Interviewer: The target is the Lsr2 protein from Micromonospora: MDSIDEVLGELPMPPYVTAEDVGFAVRAVTVHAAEQWPEGPRCRNDRAPHPCRLHRWGRRVLDRRGLSDRQVQALIAEQEAPRK

The starting antibody Fv, numbered sequentially along each chain, is: VH: QVQLVESGGGVVRPGRSLRLSCAASGFPFGYFNMNWVRQAPGKGLEWVAYIRSDGSEKYYRDSVKGRFTISRDDSKNTLYLQMNSLRTEDTAVYYCARRILEIDEETDDLKINEVWGLGTTVTVSS VL: DIVMTQSPLSLSVTPGEPASISCRSSQSLVDENGIDRLDWYLQKPGHSPQLLIYLADERASGVPDRFSGSGSGTEYTLKISRVEAEDVGVYYCMQNDYAPFTFGQGTKLEIK

Predicted complex (target, then binder):
Amino acid sequence: MDSIDEVLGELPMPPYVTAEDVGFAVRAVTVHAAEQWPEGPRCRNDRAPHPCRLHRWGRRVLDRRGLSDRQVQALIAEQEAPRK
Amino acid sequence: QVQLVESGGGVVRPGRSLRLSCAASGFPFGYFNMNWVRQAPGKGLEWVAYIRSDGSEKYYRDSVKGRFTISRDDSKNTLYLQMNSLRTEDTAVYYCARRILEIDEETDDLKINEVWGLGTTVTVSS
Amino acid sequence: DIVMTQSPLSLSVTPGEPASISCRSSQSLVDENGIDRLDWYLQKPGHSPQLLIYLADERASGVPDRFSGSGSGTEYTLKISRVEAEDVGVYYCMQNDYAPFTFGQGTKLEIK
């Protein structure tokens, strides 16, 4: 059986991507980051096959804004705890 | 327009307590971590404390551990620094700071900046 | 704690001439994604600090393109291609990779 993500389809994009939407998108990709499991990568929060619906939505929102990979990494870092 | 306003500074004797507040306005966006940074008169910048956006992690410079507590109340969009057992070396201007995301309305580009308050002065003297 | 060492600690520059400020960290600031977690700040006289550069080489909003950052690992440089009178102040590097976050000592820039 395919994942529930396939059955439910993709989450809708906001008509205009605001700074708040970018904040939600960064959180989505951070919270649903890949974890390595014997059966392959899974989303950290719900164990769905990675990339899951929320992670895919977050990437689509960030891509819509045209953010570089470096800008995306900066935003992720701002929401994550420092190392060690 | 995003603004940060620090308050709660004052003149106190060593061993006393103060609570600093940092009120944010114009952008009640709770997704960013926040920091307190201080500057003693005529000296450089010194990081004091950090709190994660969800409040789950807090870090302090060694010289204030056990005496200072950072906290946040996202419903009031306010950051706090509880300062106990104050020492003369804690005398400084205290700033709060946070990163912000701005959209350039003309180009639709996303830009990063950082907002600092004007600071609140803490003086610890006999 | 990561020690950040700036050089020079003071410099005096003729308007229109370049300036360069170095920052060295006691350990690598490159995160697992290859991103250097090093920021540059300017504090103009009588003002709060302002962000100039983040991630070693990205200019913050509103920062003129005469400012540029470079470097990686443990060595970083802030360059001003043509110093202007408004650039006077104290420049700080800061690492935000590991808590506790740490600033360099500052570099005071003056106009000759």
């Amino acid at each position: 059986m395919d994942s529930i993500d396939e059955v439910l389809g993709e989450l809708p994009m906001p008509p205009y991507v605001t700074a708040e939407d970018v904040g939600f998108a960064v959180r989505a990709v951070t919270v649903h980051a890949a974890e390595q499991w014997p059966e392959g990568p899974r989303c950290r929060n719900d164990r769905a096959p990675h990339p899951c619906r929320l992670h895919r939505w977050g990437r689509r929102v960030l891509d819509r804004r045209g953010l570089s990979d470096r800008q995306v990494q900066a935003l992720i870092a701002e929401q994550e705890a420092p190392r060690k | 327009q995003v603004q940060l306003v620090e308050s709660g500074g004052g003149v106190v004797r060593p061993g006393r307590s103060l609570r600093l507040s940092c009120a944010a306005s114009g952008f009640p966006f709770g997704y960013f971590n926040m920091n307190w940074v201080r500057q003693a008169p005529g000296k450089g910048l010194e990081w004091v404390a950090y709190i994660r956006s969800d409040g789950s992690e807090k870090y302090y410079r060694d010289s204030v551990k056990g005496r200072f507590t950072i906290s946040r109340d996202d419903s009031k969009n306010t950051l706090y620094l509880q300062m106990n057992s104050l020492r003369t070396e804690d005398t400084a201007v205290y700033y709060c700071a946070r990163r912000i995301l701005e959209i350039d309305e003309e180009t639709d580009d996303l830009k990063i900046n950082e907002v600092w308050g004007l600071g609140t002065t803490v003086t610890v003297s006999s | 704690d990561i020690v950040m060492t700036q050089s020079p600690l003071s410099l005096s520059v003729t308007p229109g001439e370049p300036a360069s400020i170095s920052c060295r960290s006691s350990q690598s600031l490159v995160d697992e994604n290859g991103i250097d977690r090093l920021d540059w700040y300017l504090q103009k006289p009588g003002h709060s600090p302002q962000l100039l550069i983040y991630l070693a080489d990205e200019r913050a909003s509103g920062v003129p393109d005469r400012f540029s950052g470079s470097g990686s690992g443990t060595e970083y440089t802030l360059k001003i291609s043509r110093v202007e009178a408004e650039d006077v102040g104290v420049y700080y590097c800061m690492q935000n990779d590991y808590a506790p976050f740490t600033f360099g000592q500052g570099t005071k820039l003056e106009i000759k």

Designer: However plausible, these structures and binding effects are computed, not measured.

Interviewer: The first round makes VH Y31→G and E105→D. Y31 lies against target F24 and R27, while E105 has no steady partner. What happens?

Designer: Predicted affinity is higher, so this becomes the working design. The pose shifts and G31 loses those contacts, but D105 hydrogen-bonds to target A19's backbone and pairs with R65. The shorter acid may fit better there.

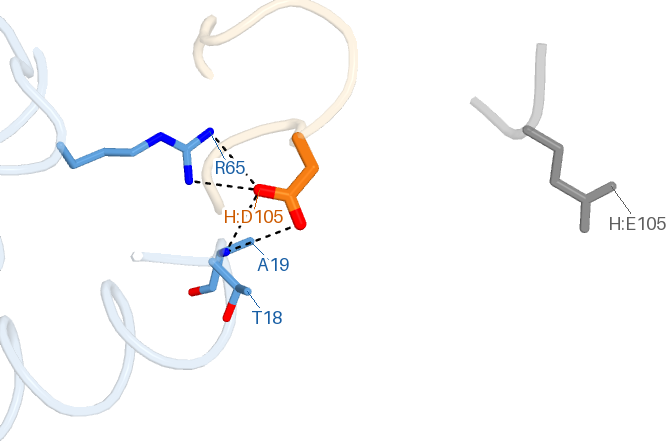
VH E105→D near target T18, A19 and R65, with the old side chain overlaid in gray, the new orange and the target blue. Throughout, dashed lines are the polar contacts of just the one model drawn; some don't hold up in repeat predictions, and the text doesn't count them.

Interviewer: Next come VH R52→K, VH D108→G and VL E58→L. R52 bonds to target Q79's backbone, D108 to target R65 and Q71, and E58 to target R70.

Designer: That scores below the working design. K52 only grazes the target, and both acids' salt bridges disappear, leaving a backbone bond and some packing. Losing several polar interactions together probably costs.

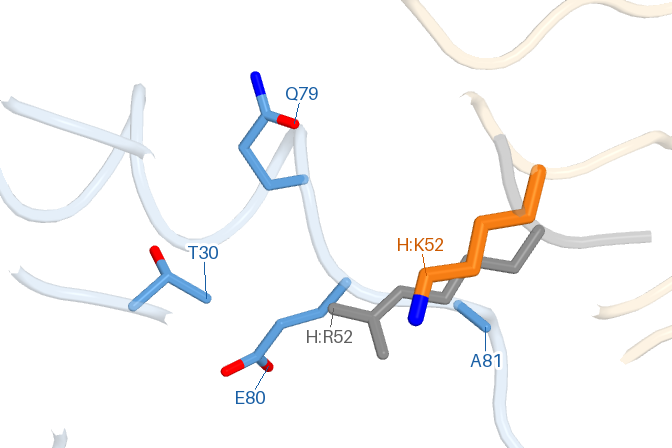
VH R52→K near target T30, Q79, E80 and A81.

Interviewer: What about VH S53→F with VL F101→Y? The serine has no stable contact, and the phenylalanine rests on target P82.

Designer: The pair is expected to enhance affinity and is kept. F53 lies against target R27 and V31, while Y101 stays on P82. The new ring plausibly buries the valine and the arginine's hydrocarbon stem.

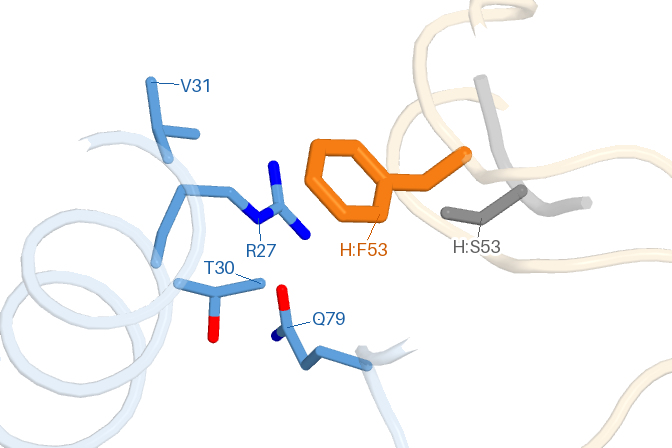
VH S53→F near target R27, T30, V31 and Q79.

Interviewer: Then VH F53→S removes that ring from target R27 and V31, alongside VH D109→I, where the aspartate brushes target Q71.

Designer: It ranks far worse. The pose shifts, and neither new residue makes more than glancing contact. This supports a role for the ring, though the isoleucine could share responsibility.

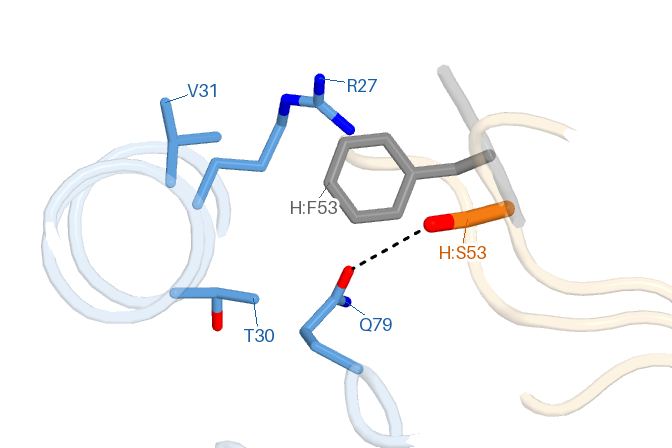
VH F53→S near target R27, T30, V31 and Q79.

Interviewer: And VH L101→A with VL E58→Y? The CDR-H3 leucine touches target A74, L75 and E78, and the glutamate pairs with target R70.

Designer: Predicted affinity is much lower. A101 no longer reaches target A74, and Y58 trades the salt bridge for a hydrogen bond and packing. Alanine is probably too small to cover this helix face.

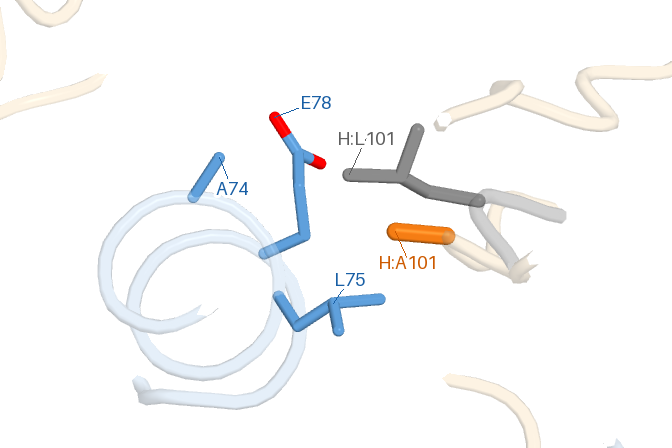
VH L101→A near target A74, L75 and E78.

Interviewer: The next round combines VH G31→L, E102→G and I112→M. G31's backbone bonds to target R27, E102 skims target L75, and I112 has no lasting contact.

Designer: The combination is predicted to diminish binding. L31 meets target R27 without the backbone bond, and M112 reaches target E78. The contacts don't clearly explain the loss; glycine might loosen CDR-H3.

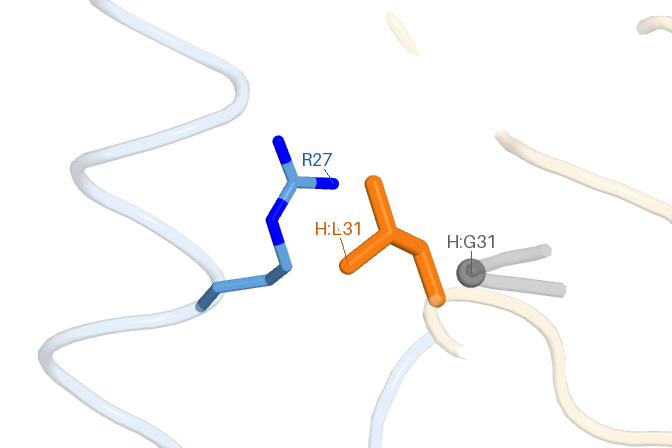
VH G31→L beside target R27.

Interviewer: Suppose VH D108→G and VL E58→L return, with VH R52 left alone. These acids pair with target R65 and R70, respectively.

Designer: That ranks worse than the working design. G108 keeps a backbone bond to target Q71, but L58 has no steady contact. Both salt bridges go with little in return, which likely explains the drop.

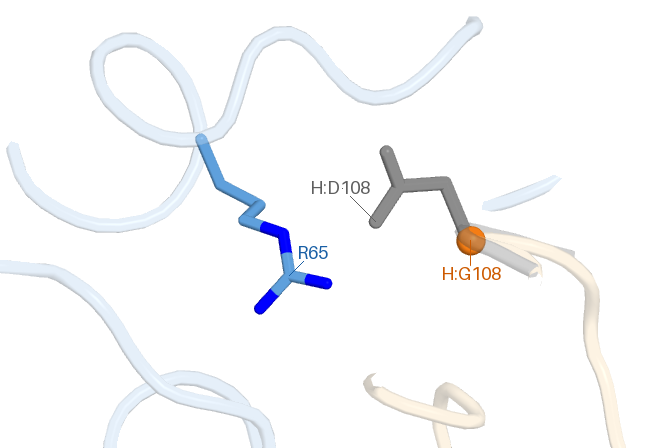
VH D108→G beside target R65.

Interviewer: How about VH R99→Y, VL N33→Y and VL A99→E? R99 forms a salt bridge with target E78, N33 hydrogen-bonds to target Q73, and A99 contacts target P82 and R83.

Designer: They are expected to reduce affinity. Y33 spreads over target Q73, I76 and A77 without the hydrogen bond, and E99 preserves alanine's contacts. Y99 hardly reaches target E78. Although VL R37 now pairs with that acid, it may not make up for the lost polar interactions.

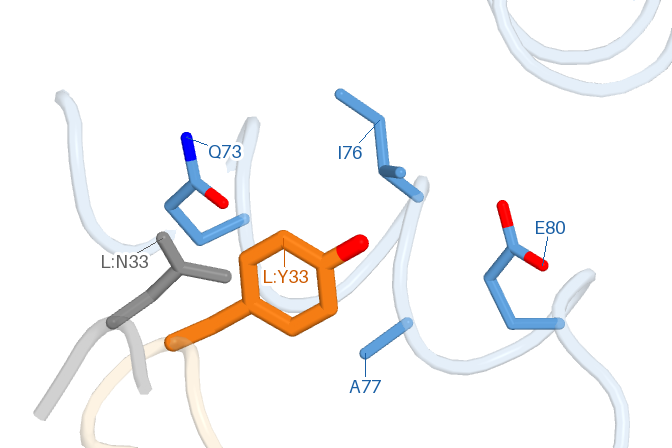
VL N33→Y near target Q73, I76, A77 and E80.

Interviewer: Now VH F53→L joins VH D108→G. The ring covers target R27 and V31, and the aspartate engages target R65 and Q71.

Designer: This scores far below the working design. L53 touches target R27 and Q79 but misses V31, while G108 offers R65 only a backbone bond. Leucine may lack the ring's reach, though the missing charge could matter too.

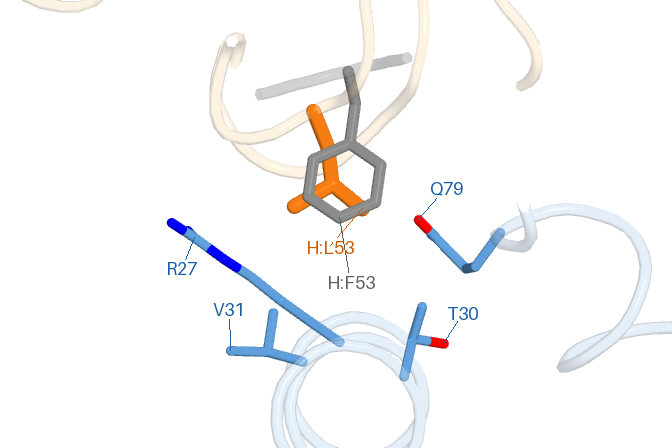
VH F53→L near target R27, T30, V31 and Q79.

Interviewer: What follows from VH D104→Y and VL R37→M? D104 grazes target R65, and R37 leans on target A77.

Designer: A large drop in predicted affinity. Y104 finds no stable partner, M37 still touches target A77, and VH L101 slips off target A74 and L75. That disturbance may be responsible, as may removing a positive charge near target E78.

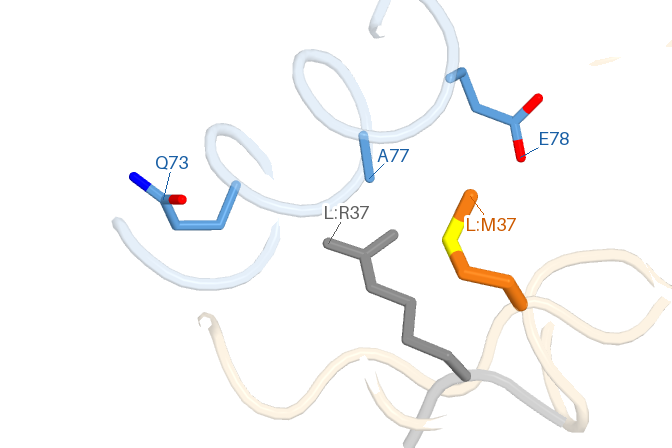
VL R37→M near target Q73, A77 and E78.

Interviewer: Next are VH G31→L, VL E58→L and VL N96→R. G31 has its backbone bond to target R27, E58 its bridge to target R70, and N96 no steady contact.

Designer: Together they are predicted to boost binding, and all three enter the working design. L31 keeps the bond and adds target F24, L58 loses the bridge, and R96 pairs with target E78. Both leucine substitutions appeared in lower-ranked combinations, so the arginine is the likeliest contributor, though it isn't tested alone.

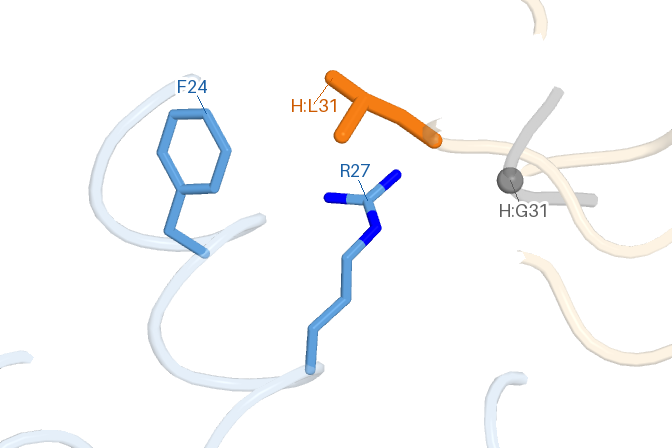
VH G31→L near target F24 and R27.

Interviewer: Consider VH Y59→V, VH I103→M and VL A99→Q. Y59 touches target P82 and K84, I103 sits on target L67 and L75, and A99 meets target P82 and R83.

Designer: The result ranks far worse. Q99 gains contacts along target P82 to K84, but V59 loses K84 and M103 leaves both leucines. The extra contacts apparently cannot offset the lost packing.

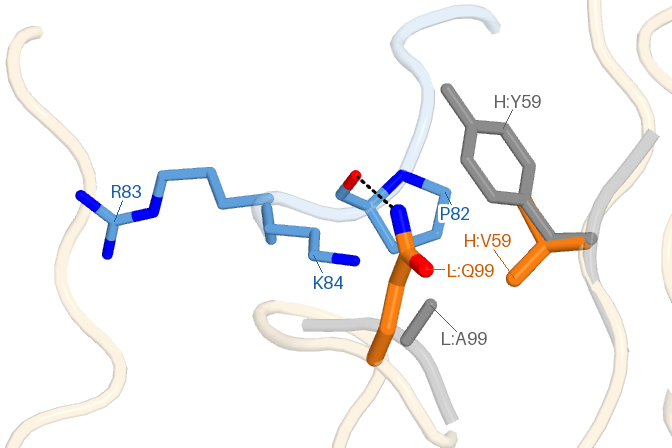
VL A99→Q and VH Y59→V near target P82, R83 and K84, with the old binder overlaid on the new pose.

Interviewer: And VH I103→F with D105→E? I103 contacts those same target leucines, while D105 holds target A19 and R65.

Designer: These are expected to reduce affinity sharply. F103 lies against target R65 instead of the leucines, and E105 loses its hold, echoing the starting glutamate. Size and shape seem to matter even when the chemical class is preserved.

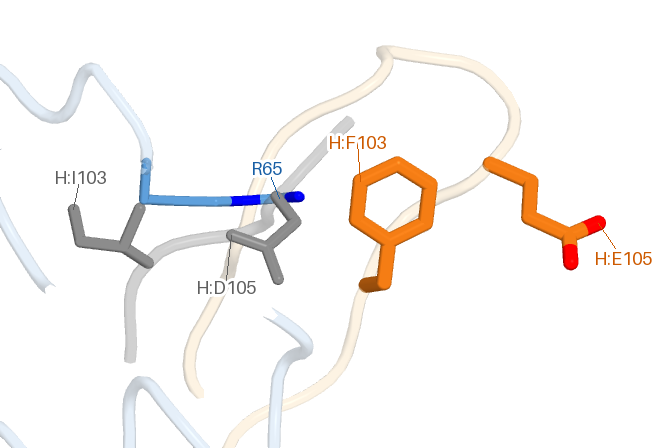
VH I103→F and D105→E near target R65, with the old binder overlaid on the new pose.

Interviewer: What of VH Y50→I, VL L29→Y and VL Y98→N? Y50 covers target A81 and P82, L29 has no regular partner, and Y98 lies along target R83 and K84, hydrogen-bonding to R83.

Designer: They score well below the working design. The pose shifts, I50 retains only target P82, and Y29 and N98 make just fleeting contact. The original tyrosines probably give this target loop a broad surface to rest on.

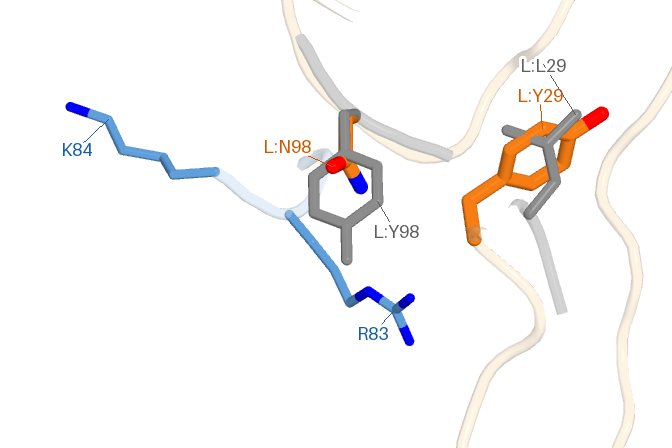
VL Y98→N and L29→Y near target R83 and K84, with the old binder overlaid on the new pose.

Interviewer: How do VH L31→F and VL G34→S fare? L31 touches target F24 and bonds through its backbone to R27, while G34's backbone bonds to target R70.

Designer: Predicted affinity is lower. S34 keeps its bond, and F31 contacts target F24 and R27 but loses the backbone bond. The starting tyrosine also lacked it, so rings may sit less comfortably here.

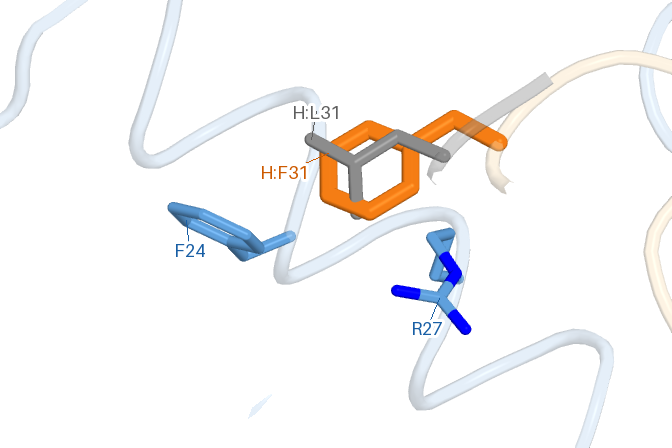
VH L31→F near target F24 and R27.

Interviewer: Which design comes out best overall?

Designer: The working design from round eleven, carrying VH Y31→L, S53→F and E105→D with VL E58→L, N96→R and F101→Y. It ranks far better than the start, and its predicted interface is moderately confident.

Its sequence is: VH: QVQLVESGGGVVRPGRSLRLSCAASGFPFGLFNMNWVRQAPGKGLEWVAYIRFDGSEKYYRDSVKGRFTISRDDSKNTLYLQMNSLRTEDTAVYYCARRILEIDDETDDLKINEVWGLGTTVTVSS VL: DIVMTQSPLSLSVTPGEPASISCRSSQSLVDENGIDRLDWYLQKPGHSPQLLIYLADLRASGVPDRFSGSGSGTEYTLKISRVEAEDVGVYYCMQRDYAPYTFGQGTKLEIK

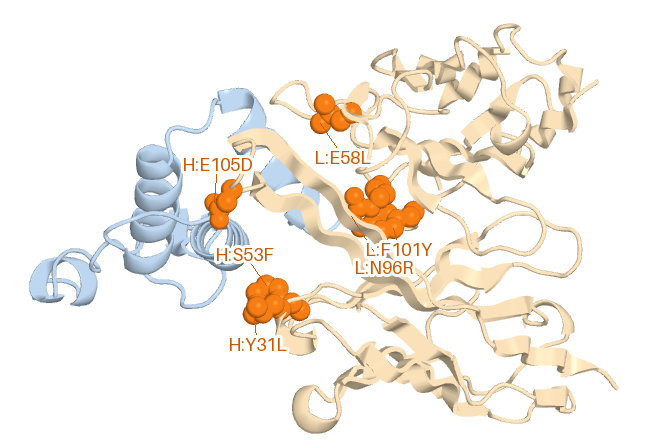
The whole final complex, with the target pale blue, the binder pale orange and side chains that differ from the start as orange spheres.

Interviewer: So what does this target want from a binder?

Designer: Substitutions always come in groups here, so individual preferences are inferred. The predictions favor an aromatic ring at VH 53 against target R27 and V31, and aliphatic VH L101 and I103 over target L67, A74 and L75. They favor complementary charges: aspartates at VH 105 and 108 for target R65, and arginines at VH 99 and VL 96 for target E78. Tyrosines at VH 50, VH 59 and VL 98 suit the target loop from A81 to K84.

The salt bridge to target R70 appears expendable when other contacts are gained. What the predictions disfavor is shrinking those packing residues, stripping the charges that face target R65 and E78, or putting longer or bulkier side chains at VH 103 and 105.